Q: What is the target?

A: A bacterial carrier domain-containing protein, possibly just one domain of it. The binder is a nanobody.

Q: Where does the nanobody sit, given these sequences?

Target: MIFEKLLTVFREVFLDEDLQIDGSTTAQDIPGWDSFVHVTLMVKVEETFGVQFDDDEIGGLADVGELQQLIAGKLG

Starting nanobody: QVQLVESGGGLVQAGGSLRLSCAASGFSSSRYNKAWYRQAPGKEREWVAAISGYGGSTRYADSVKGRFTISRDNAKNTVYLQMNSLKPEDTAVYYCNVKDSSLFRPGDDYWGQGTQVTVSA

Here is the predicted structure of the unmutated complex.
Amino acid sequence: MIFEKLLTVFREVFLDEDLQIDGSTTAQDIPGWDSFVHVTLMVKVEETFGVQFDDDEIGGLADVGELQQLIAGKLG
Amino acid sequence: QVQLVESGGGLVQAGGSLRLSCAASGFSSSRYNKAWYRQAPGKEREWVAAISGYGGSTRYADSVKGRFTISRDNAKNTVYLQMNSLKPEDTAVYYCNVKDSSLFRPGDDYWGQGTQVTVSA
């Protein structure tokens, strides 16, 4: 499942095995979210799912739920 | 003063429908991301649905896909949750959530007081 893999990626990147996310999660909801973590997260997501994102696609994402939808659209 | 007020909850038989409303006051919510969460007794609050301020994209938890529809009326500063084919497991207090943040940018987070939905067998 896409969401379950996303959760694993988030936990790895934020170094928090107890981290919880949902379809409305944003940077506001996770302490320590900065520009370095942002880049690391996107690279790890691309690697995990075998997809690539354009800057325009990433910059407009409202939350984890939109990220999940974007991934699903790329996996076809 | 910023306020979110949920309404539309109540008691309904399984298979029935309810429409929840969340009216915002003290700010324009049109550009903010909006969500519904719910919390059943003894359980953690769980995400139900969301609608983005920009673009209006909608997203749903797997447990409600096909049964619930989130929508908005920006002129009335209100977000809705249409709940169809209700099941006893949908019984919970439903909370409106409005966020001025995005995936990569922190911001403000607003919550309503909740409205009770009870679905009888």

A: On helices and loops that include the target's acidic Asp22, Asp29, Asp63 and Glu66, along with its Trp33, His38 and Leu61. Numbering is sequential along each chain, not by an antibody scheme. Every structure and effect described here is computed rather than measured.

Q: The starting nanobody is the first baseline, the best design so far. In its CDR3, Ser101 hydrogen-bonds to target Thr26, while Ser102 pairs backbones with Ala27 and rests on Ala62. Does mutating Ser101 to Gly and Ser102 to Thr improve or spoil binding?

A: It is predicted to improve it, and this becomes the baseline. Gly101 only grazes target Ala62, Thr102 makes faint contacts, and the binder's Pro106 leaves target Ala27. The contacts don't explain the gain.

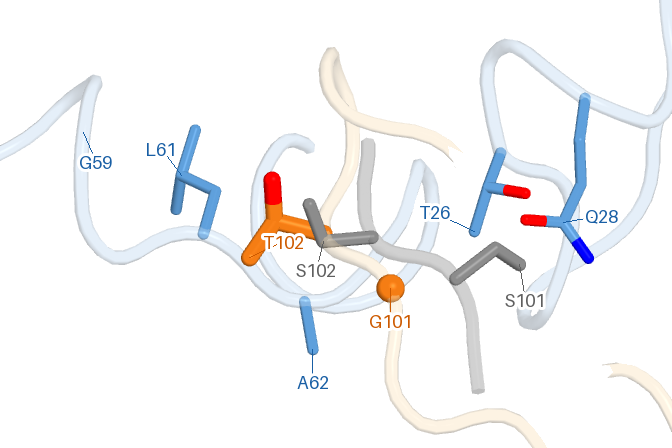
Ser101 to Gly and Ser102 to Thr near target Thr26 and Ala62, with old side chains gray, new ones orange and target residues blue. Each close-up shows one of several predicted models, with close polar atoms joined by dashes; a bond that most other predictions lack is treated as absent in the text.

Q: Asn33 in CDR1 brushes target Ala62, and Asp100 in CDR3 has no steady contact. Does Asn33 to Lys with Asp100 to Glu help or hurt?

A: It hurts badly in the prediction, which finds no reliable placement. Asp100 may help shape CDR3, but this pair cannot separate the two mutations.

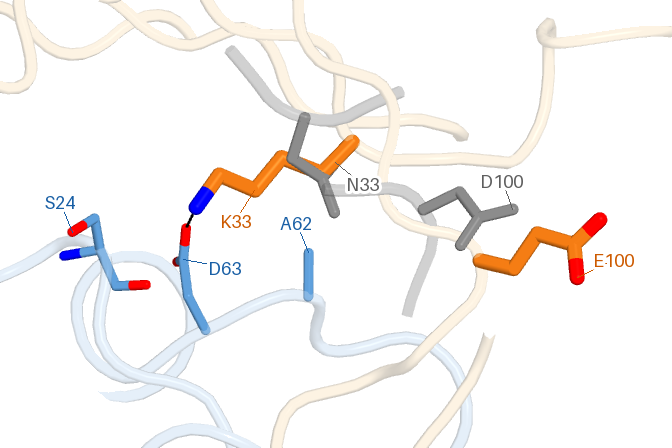
Asn33 to Lys and Asp100 to Glu, with target Ser24, Ala62 and Asp63.

Q: In CDR2, Ser57 hydrogen-bonds to target Glu66. Arg59 salt-bridges Asp63, bonds to Gly23's backbone and lies against Gly65, Glu66 and Gln69. How would affinity compare with Ser57 to Asn and Arg59 to His?

A: Predicted affinity is lower. Asn57 bonds to target Gln69 instead, and His59 rests on Gly23 and Gly65 without a salt bridge. Shorter and mostly neutral, histidine probably suits this acidic patch less well.

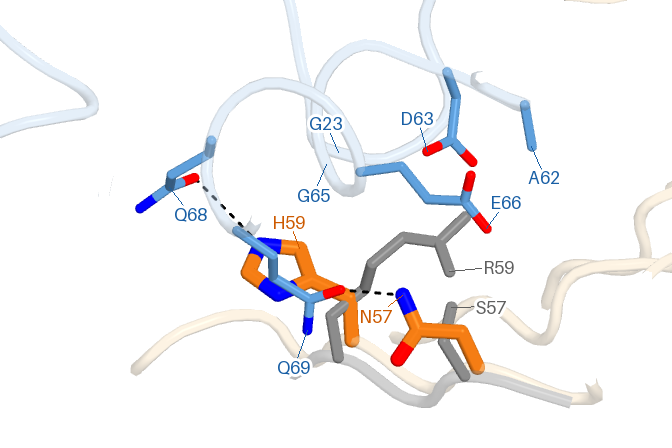
Ser57 to Asn and Arg59 to His, with target Gly23, Asp63, Glu66 and Gln69.

Q: In CDR3, Gly101 grazes target Ala62 and Gly107's backbone bonds to Gln28. Are Gly101 to Leu and Gly107 to Ser likely to hurt?

A: Yes, severely, according to the prediction. No dependable pose emerges. Glycine permits tight turns, so replacing two may distort the loop.

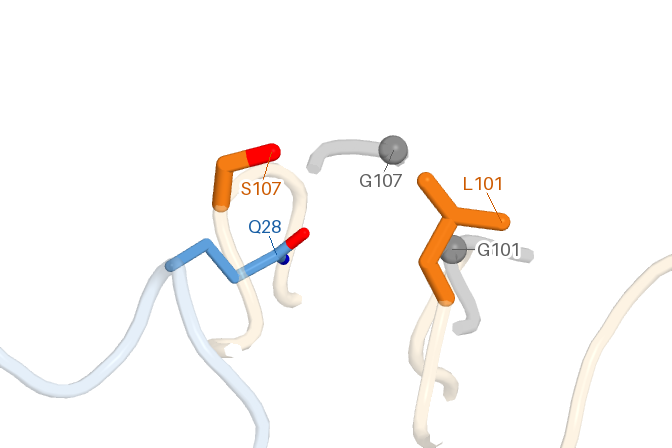
Gly101 to Leu and Gly107 to Ser laid onto the baseline's pose, with target Gln28.

Q: Phe104 in CDR3 nestles against target Trp33, His38, Met42 and Ile58. What is the impact of Phe104 to Met, together with Gly107 to Ser at the Gln28 contact?

A: Predicted binding strength decreases. Met104 touches target Trp33, Asp34 and His38 but misses Met42 and Ile58, and the binder's Leu103 loses target Leu67. Ser107 gives up the hydrogen bond. Either loss could matter. This variant still docks, which casts suspicion on Leu101 in the previous one.

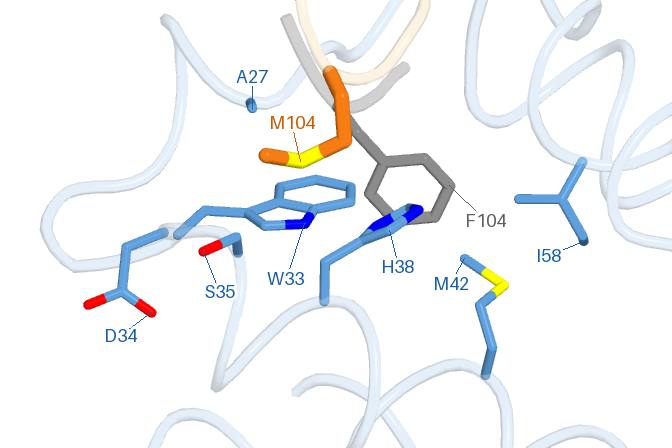
Phe104 to Met, with target Trp33, His38, Met42 and Ile58.

Q: Take Asn33 to Val, beside target Ala62, and Gly107 to His, at the bond to Gln28. Is that variant a stronger binder?

A: No, it is predicted to be far weaker, with no convincing pose. A ring at 107 may crowd the loop, though valine could share the blame.

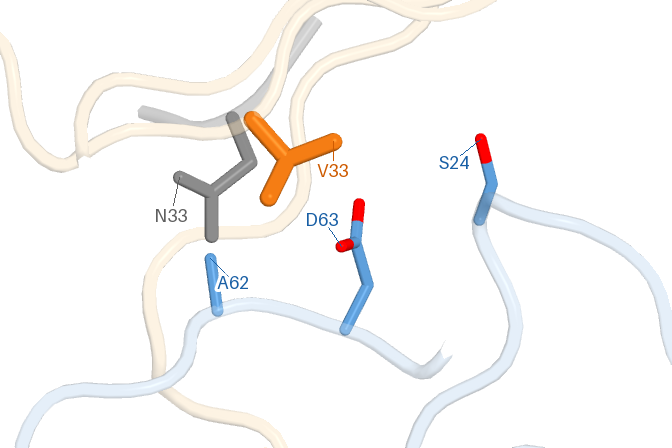
Asn33 to Val, with target Ser24, Ala62 and Asp63.

Q: Ser52 in CDR2 hydrogen-bonds to target Glu66. Does Ser52 to Leu, with Asn33 to His beside Ala62, improve or spoil binding?

A: It is expected to spoil it badly, and the placement becomes uncertain. Leucine cannot make serine's bond and would put a greasy group beside a charge, one plausible cause.

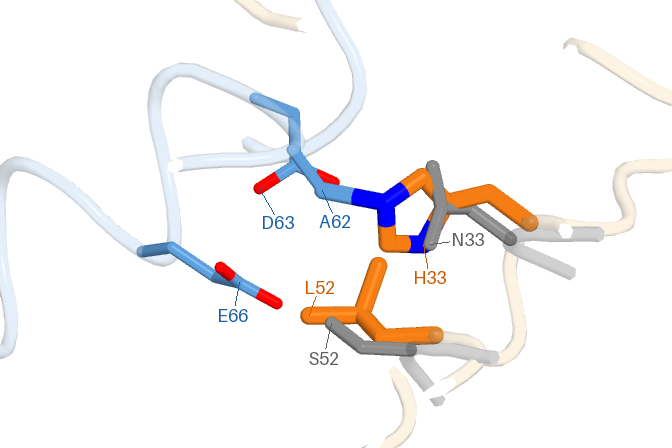
Ser52 to Leu and Asn33 to His, with target Ala62, Asp63 and Glu66.

Q: Tyr54 in CDR2 skims target Glu66, and Arg59 pairs with Asp63. Does Tyr54 to Arg with Arg59 to Ala help or hurt?

A: It hurts greatly in the prediction, leaving no trustworthy pose. Alanine cannot form the salt bridge, and an arginine elsewhere in the loop apparently does not substitute.

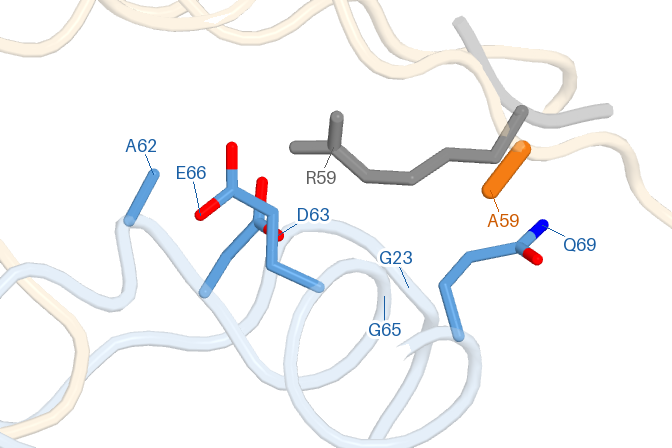
Arg59 to Ala, with target Gly23, Asp63, Gly65 and Glu66.

Q: Ala50 in CDR2 lightly touches target Ser24. How would affinity compare with Ala50 to Tyr, plus Arg59 to His at the Asp63 bridge?

A: Predicted affinity is much lower, with no settled placement. His59 still docked when paired with Asn57, so tyrosine's bulk probably adds to the damage.

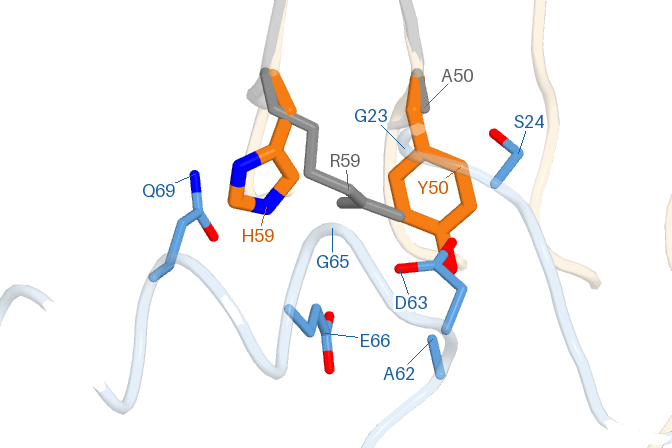
Ala50 to Tyr and Arg59 to His laid onto the baseline's pose, with target Ser24, Asp63 and Glu66.

Q: Thr102 brushes target Thr26, Ala27, Leu61 and Ala62. Is Thr102 to Asn, with Arg59 to Gly at the Asp63 bridge, likely to hurt?

A: Yes, the predicted loss is large, and no firm pose remains. Removing the arginine side chain could be enough, so Asn102 is hard to judge.

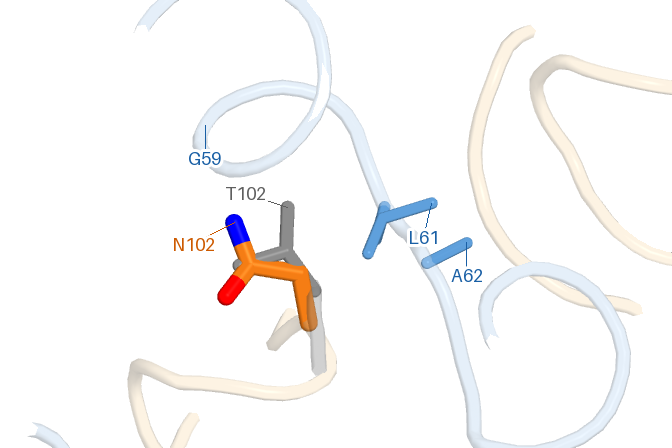
Thr102 to Asn, with target Gly59, Leu61 and Ala62.

Q: What is the impact of Asn33 to Leu, beside target Ala62, and Phe104 to Asn, on the patch around target Trp33?

A: Computed binding strength decreases. Leu33 lies against target Ser24 and Asp63, while Asn104 keeps only His38. The binder's Leu103 trades target Leu67 for His38, and its Pro106 regains Ala27. Both chemistries look mismatched: a hydrocarbon beside an acid, and a polar amide at a largely hydrophobic patch.

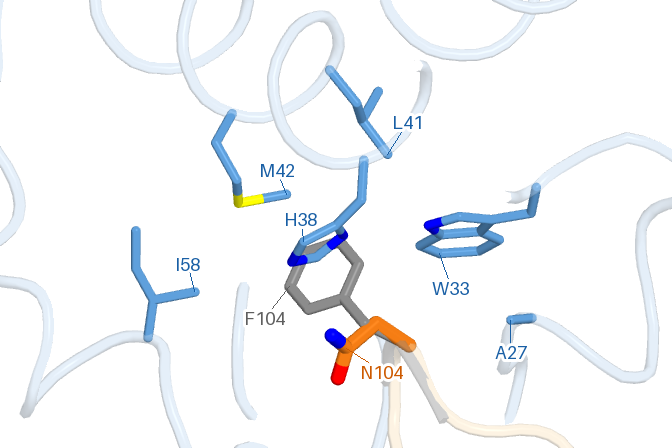
Phe104 to Asn, with target Trp33, His38, Met42 and Ile58.

Q: Pro106 in CDR3 rests on target Gln28. Does Pro106 to Leu, with Phe104 to Val on the Trp33 patch, make a stronger binder?

A: No, it is predicted to be about equivalent, and the baseline stays. Val104 keeps only target His38, while Leu106 covers Ala27 as well as Gln28. The gain may offset the loss, or the aromatic ring may matter less than its contacts suggest.

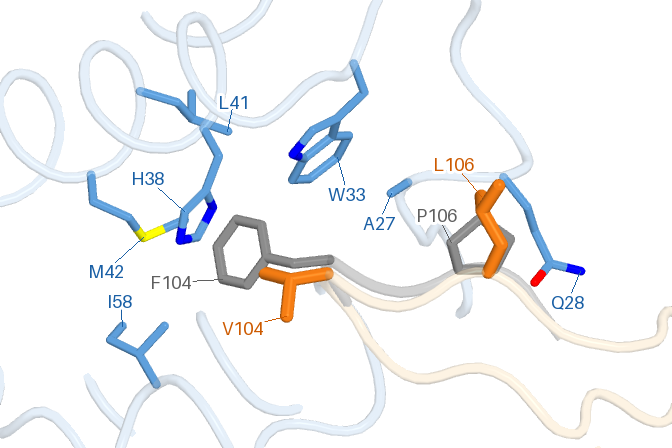
Phe104 to Val and Pro106 to Leu, with target Ala27, Gln28, Trp33 and His38.

Q: Lys99 in CDR3 salt-bridges target Asp29 and bonds to Ser24's backbone. Does Lys99 to Arg, with Asn33 to Lys beside Ala62, improve or spoil binding?

A: It is predicted to improve it, and both mutations join the baseline. Lys33 bridges to target Asp63 and hydrogen-bonds to Ser24's side chain and backbone. Arg99 keeps Asp29 and bonds to Thr26. In the binder's framework, Tyr37 shifts from target Asp22 to Ser24, where Trp47 now packs rather than bonds. Extra charge pairing probably helps, though neither mutation is isolated. It also makes Glu100 the likelier culprit in the earlier Lys33 variant.

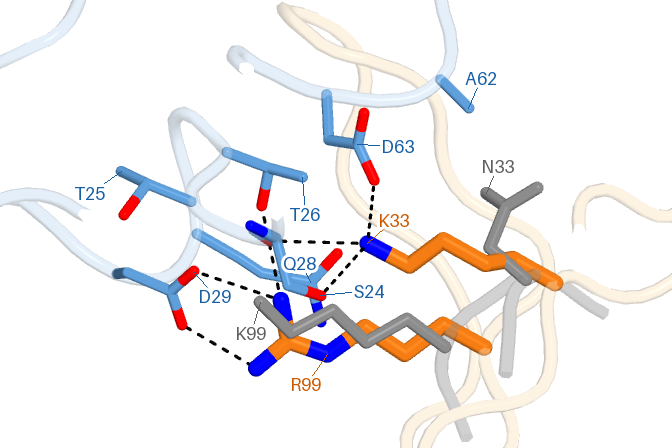
Asn33 to Lys and Lys99 to Arg, with target Ser24, Thr26, Asp29 and Asp63.

Q: Arg59 now bridges target Asp63 and Glu66. Leu103 in CDR3 makes backbone bonds with Ala27, Leu61 and Ala62, and packs against Trp33, Leu61, Asp63 and Val64. Does Arg59 to Lys with Leu103 to Thr help or hurt?

A: It hurts heavily in the prediction, with no credible pose. Threonine is smaller and more polar than leucine, and lysine keeps the charge but lacks arginine's broad bonding group. Either could be responsible.

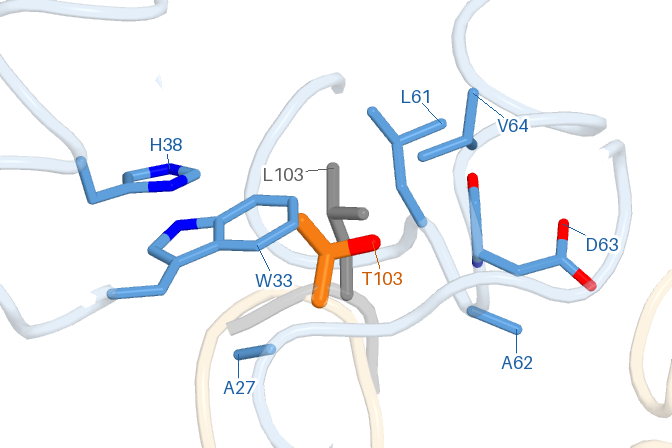
Leu103 to Thr, with target Ala27, Trp33, Leu61 and Val64.

Q: Thr102 grazes target Thr26, Gly59, Leu61 and Ala62, and Arg105 in CDR3 grazes Gln28. How would affinity compare with Thr102 to Ala and Arg105 to Gly?

A: Predicted affinity is far lower, and the pose is unresolved. Such faint contacts don't account for that; the loop may become too flexible.

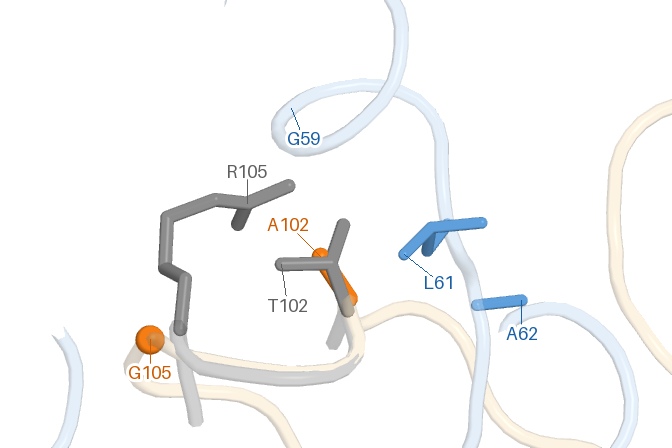
Thr102 to Ala and Arg105 to Gly, with target Gly59, Leu61 and Ala62.

Q: Ser57 bonds to target Glu66, and Asp109 in CDR3 skims Gln28. Are Ser57 to Arg and Asp109 to Ser likely to hurt?

A: Yes, they are expected to hurt considerably. Arg57 merely brushes target Glu66 and Gln69, and Ser109 has no steady contact. Arginine seems too long to replace serine's close hydrogen bond, despite its complementary charge.

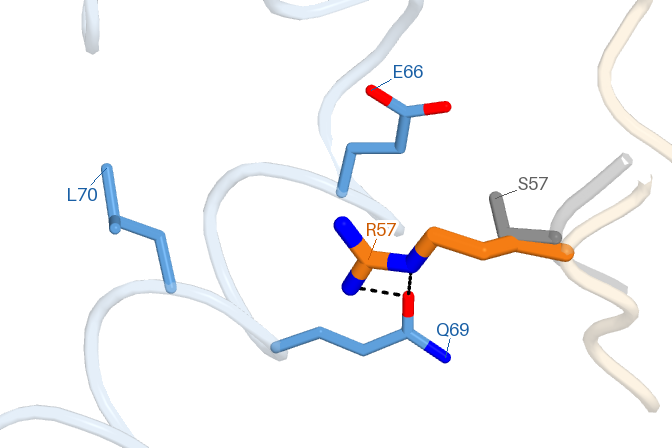
Ser57 to Arg, with target Glu66, Gln69 and Leu70.

Q: What is the impact of Arg59 to Met, at target Asp63 and Glu66, with Gly107 to Lys, at the Gln28 bond?

A: Modelled binding strength drops sharply, with no reliable docking. Methionine has length but no charge, and lysine may crowd the turn at 107.

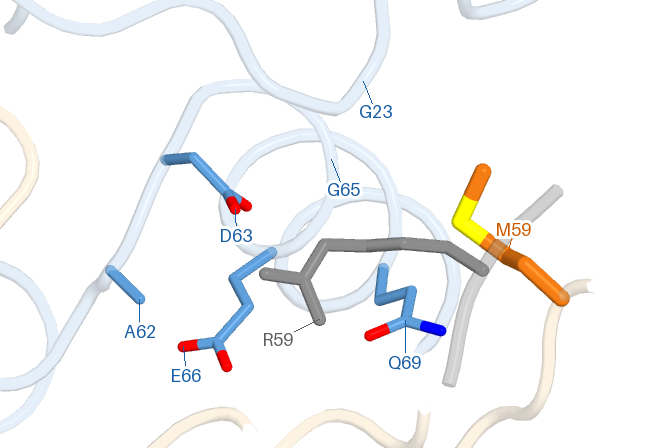
Arg59 to Met, with target Asp63, Gly65 and Glu66.

Q: Arg31 in CDR1 has no steady contact, and Arg105 grazes target Gln28. Does Arg31 to Glu with Arg105 to Ile make a stronger binder?

A: Yes, it is predicted to be stronger and becomes the baseline. Neither new residue steadily touches the target, and the binder's Arg59 loses its packing on target Glu66 while keeping the salt bridge. The contacts offer no explanation; isoleucine might stiffen the loop.

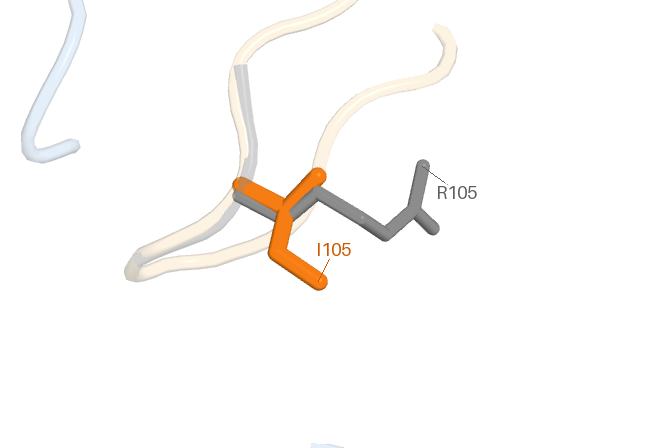
Arg105 to Ile, with no target residue close enough to be drawn.

Q: Which design is best overall?

A: That one, with Arg31 to Glu, Asn33 to Lys, Lys99 to Arg, Ser101 to Gly, Ser102 to Thr and Arg105 to Ile. Its interface is confidently modelled, and it is predicted to bind far better than the start.

Final nanobody: QVQLVESGGGLVQAGGSLRLSCAASGFSSSEYKKAWYRQAPGKEREWVAAISGYGGSTRYADSVKGRFTISRDNAKNTVYLQMNSLKPEDTAVYYCNVRDGTLFIPGDDYWGQGTQVTVSA

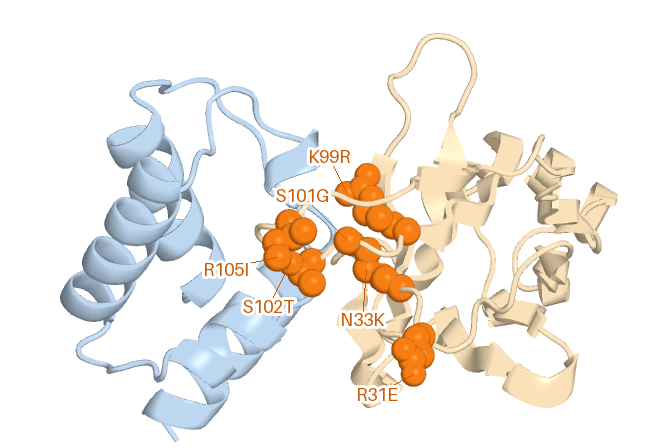
The whole final complex, target pale blue and binder pale orange, with side chains that differ from the start as orange spheres.

Q: What does this target want from a binder?

A: The predictions favor well-placed positive charges: the binder's Lys33 and Arg59 at target Asp63, Arg59 also at Glu66, and Arg99 at Asp29. They favor small hydrogen-bonding serines at 52 and 57, facing target Glu66, with framework Tyr37 and Trp47 around target Ser24.

In CDR3, they favor Leu103 anchored by backbone bonds and hydrophobic packing, a nonpolar residue at 104 near target His38, and glycines at 101 and 107.

They argue against replacing Arg59 or Gly107, adding bulk at 50, 52, 57 or 101, and making 103 or 104 polar. Lightly contacting loop residues also deserve caution. Because every mutation comes paired with another, each single-position preference remains an inference.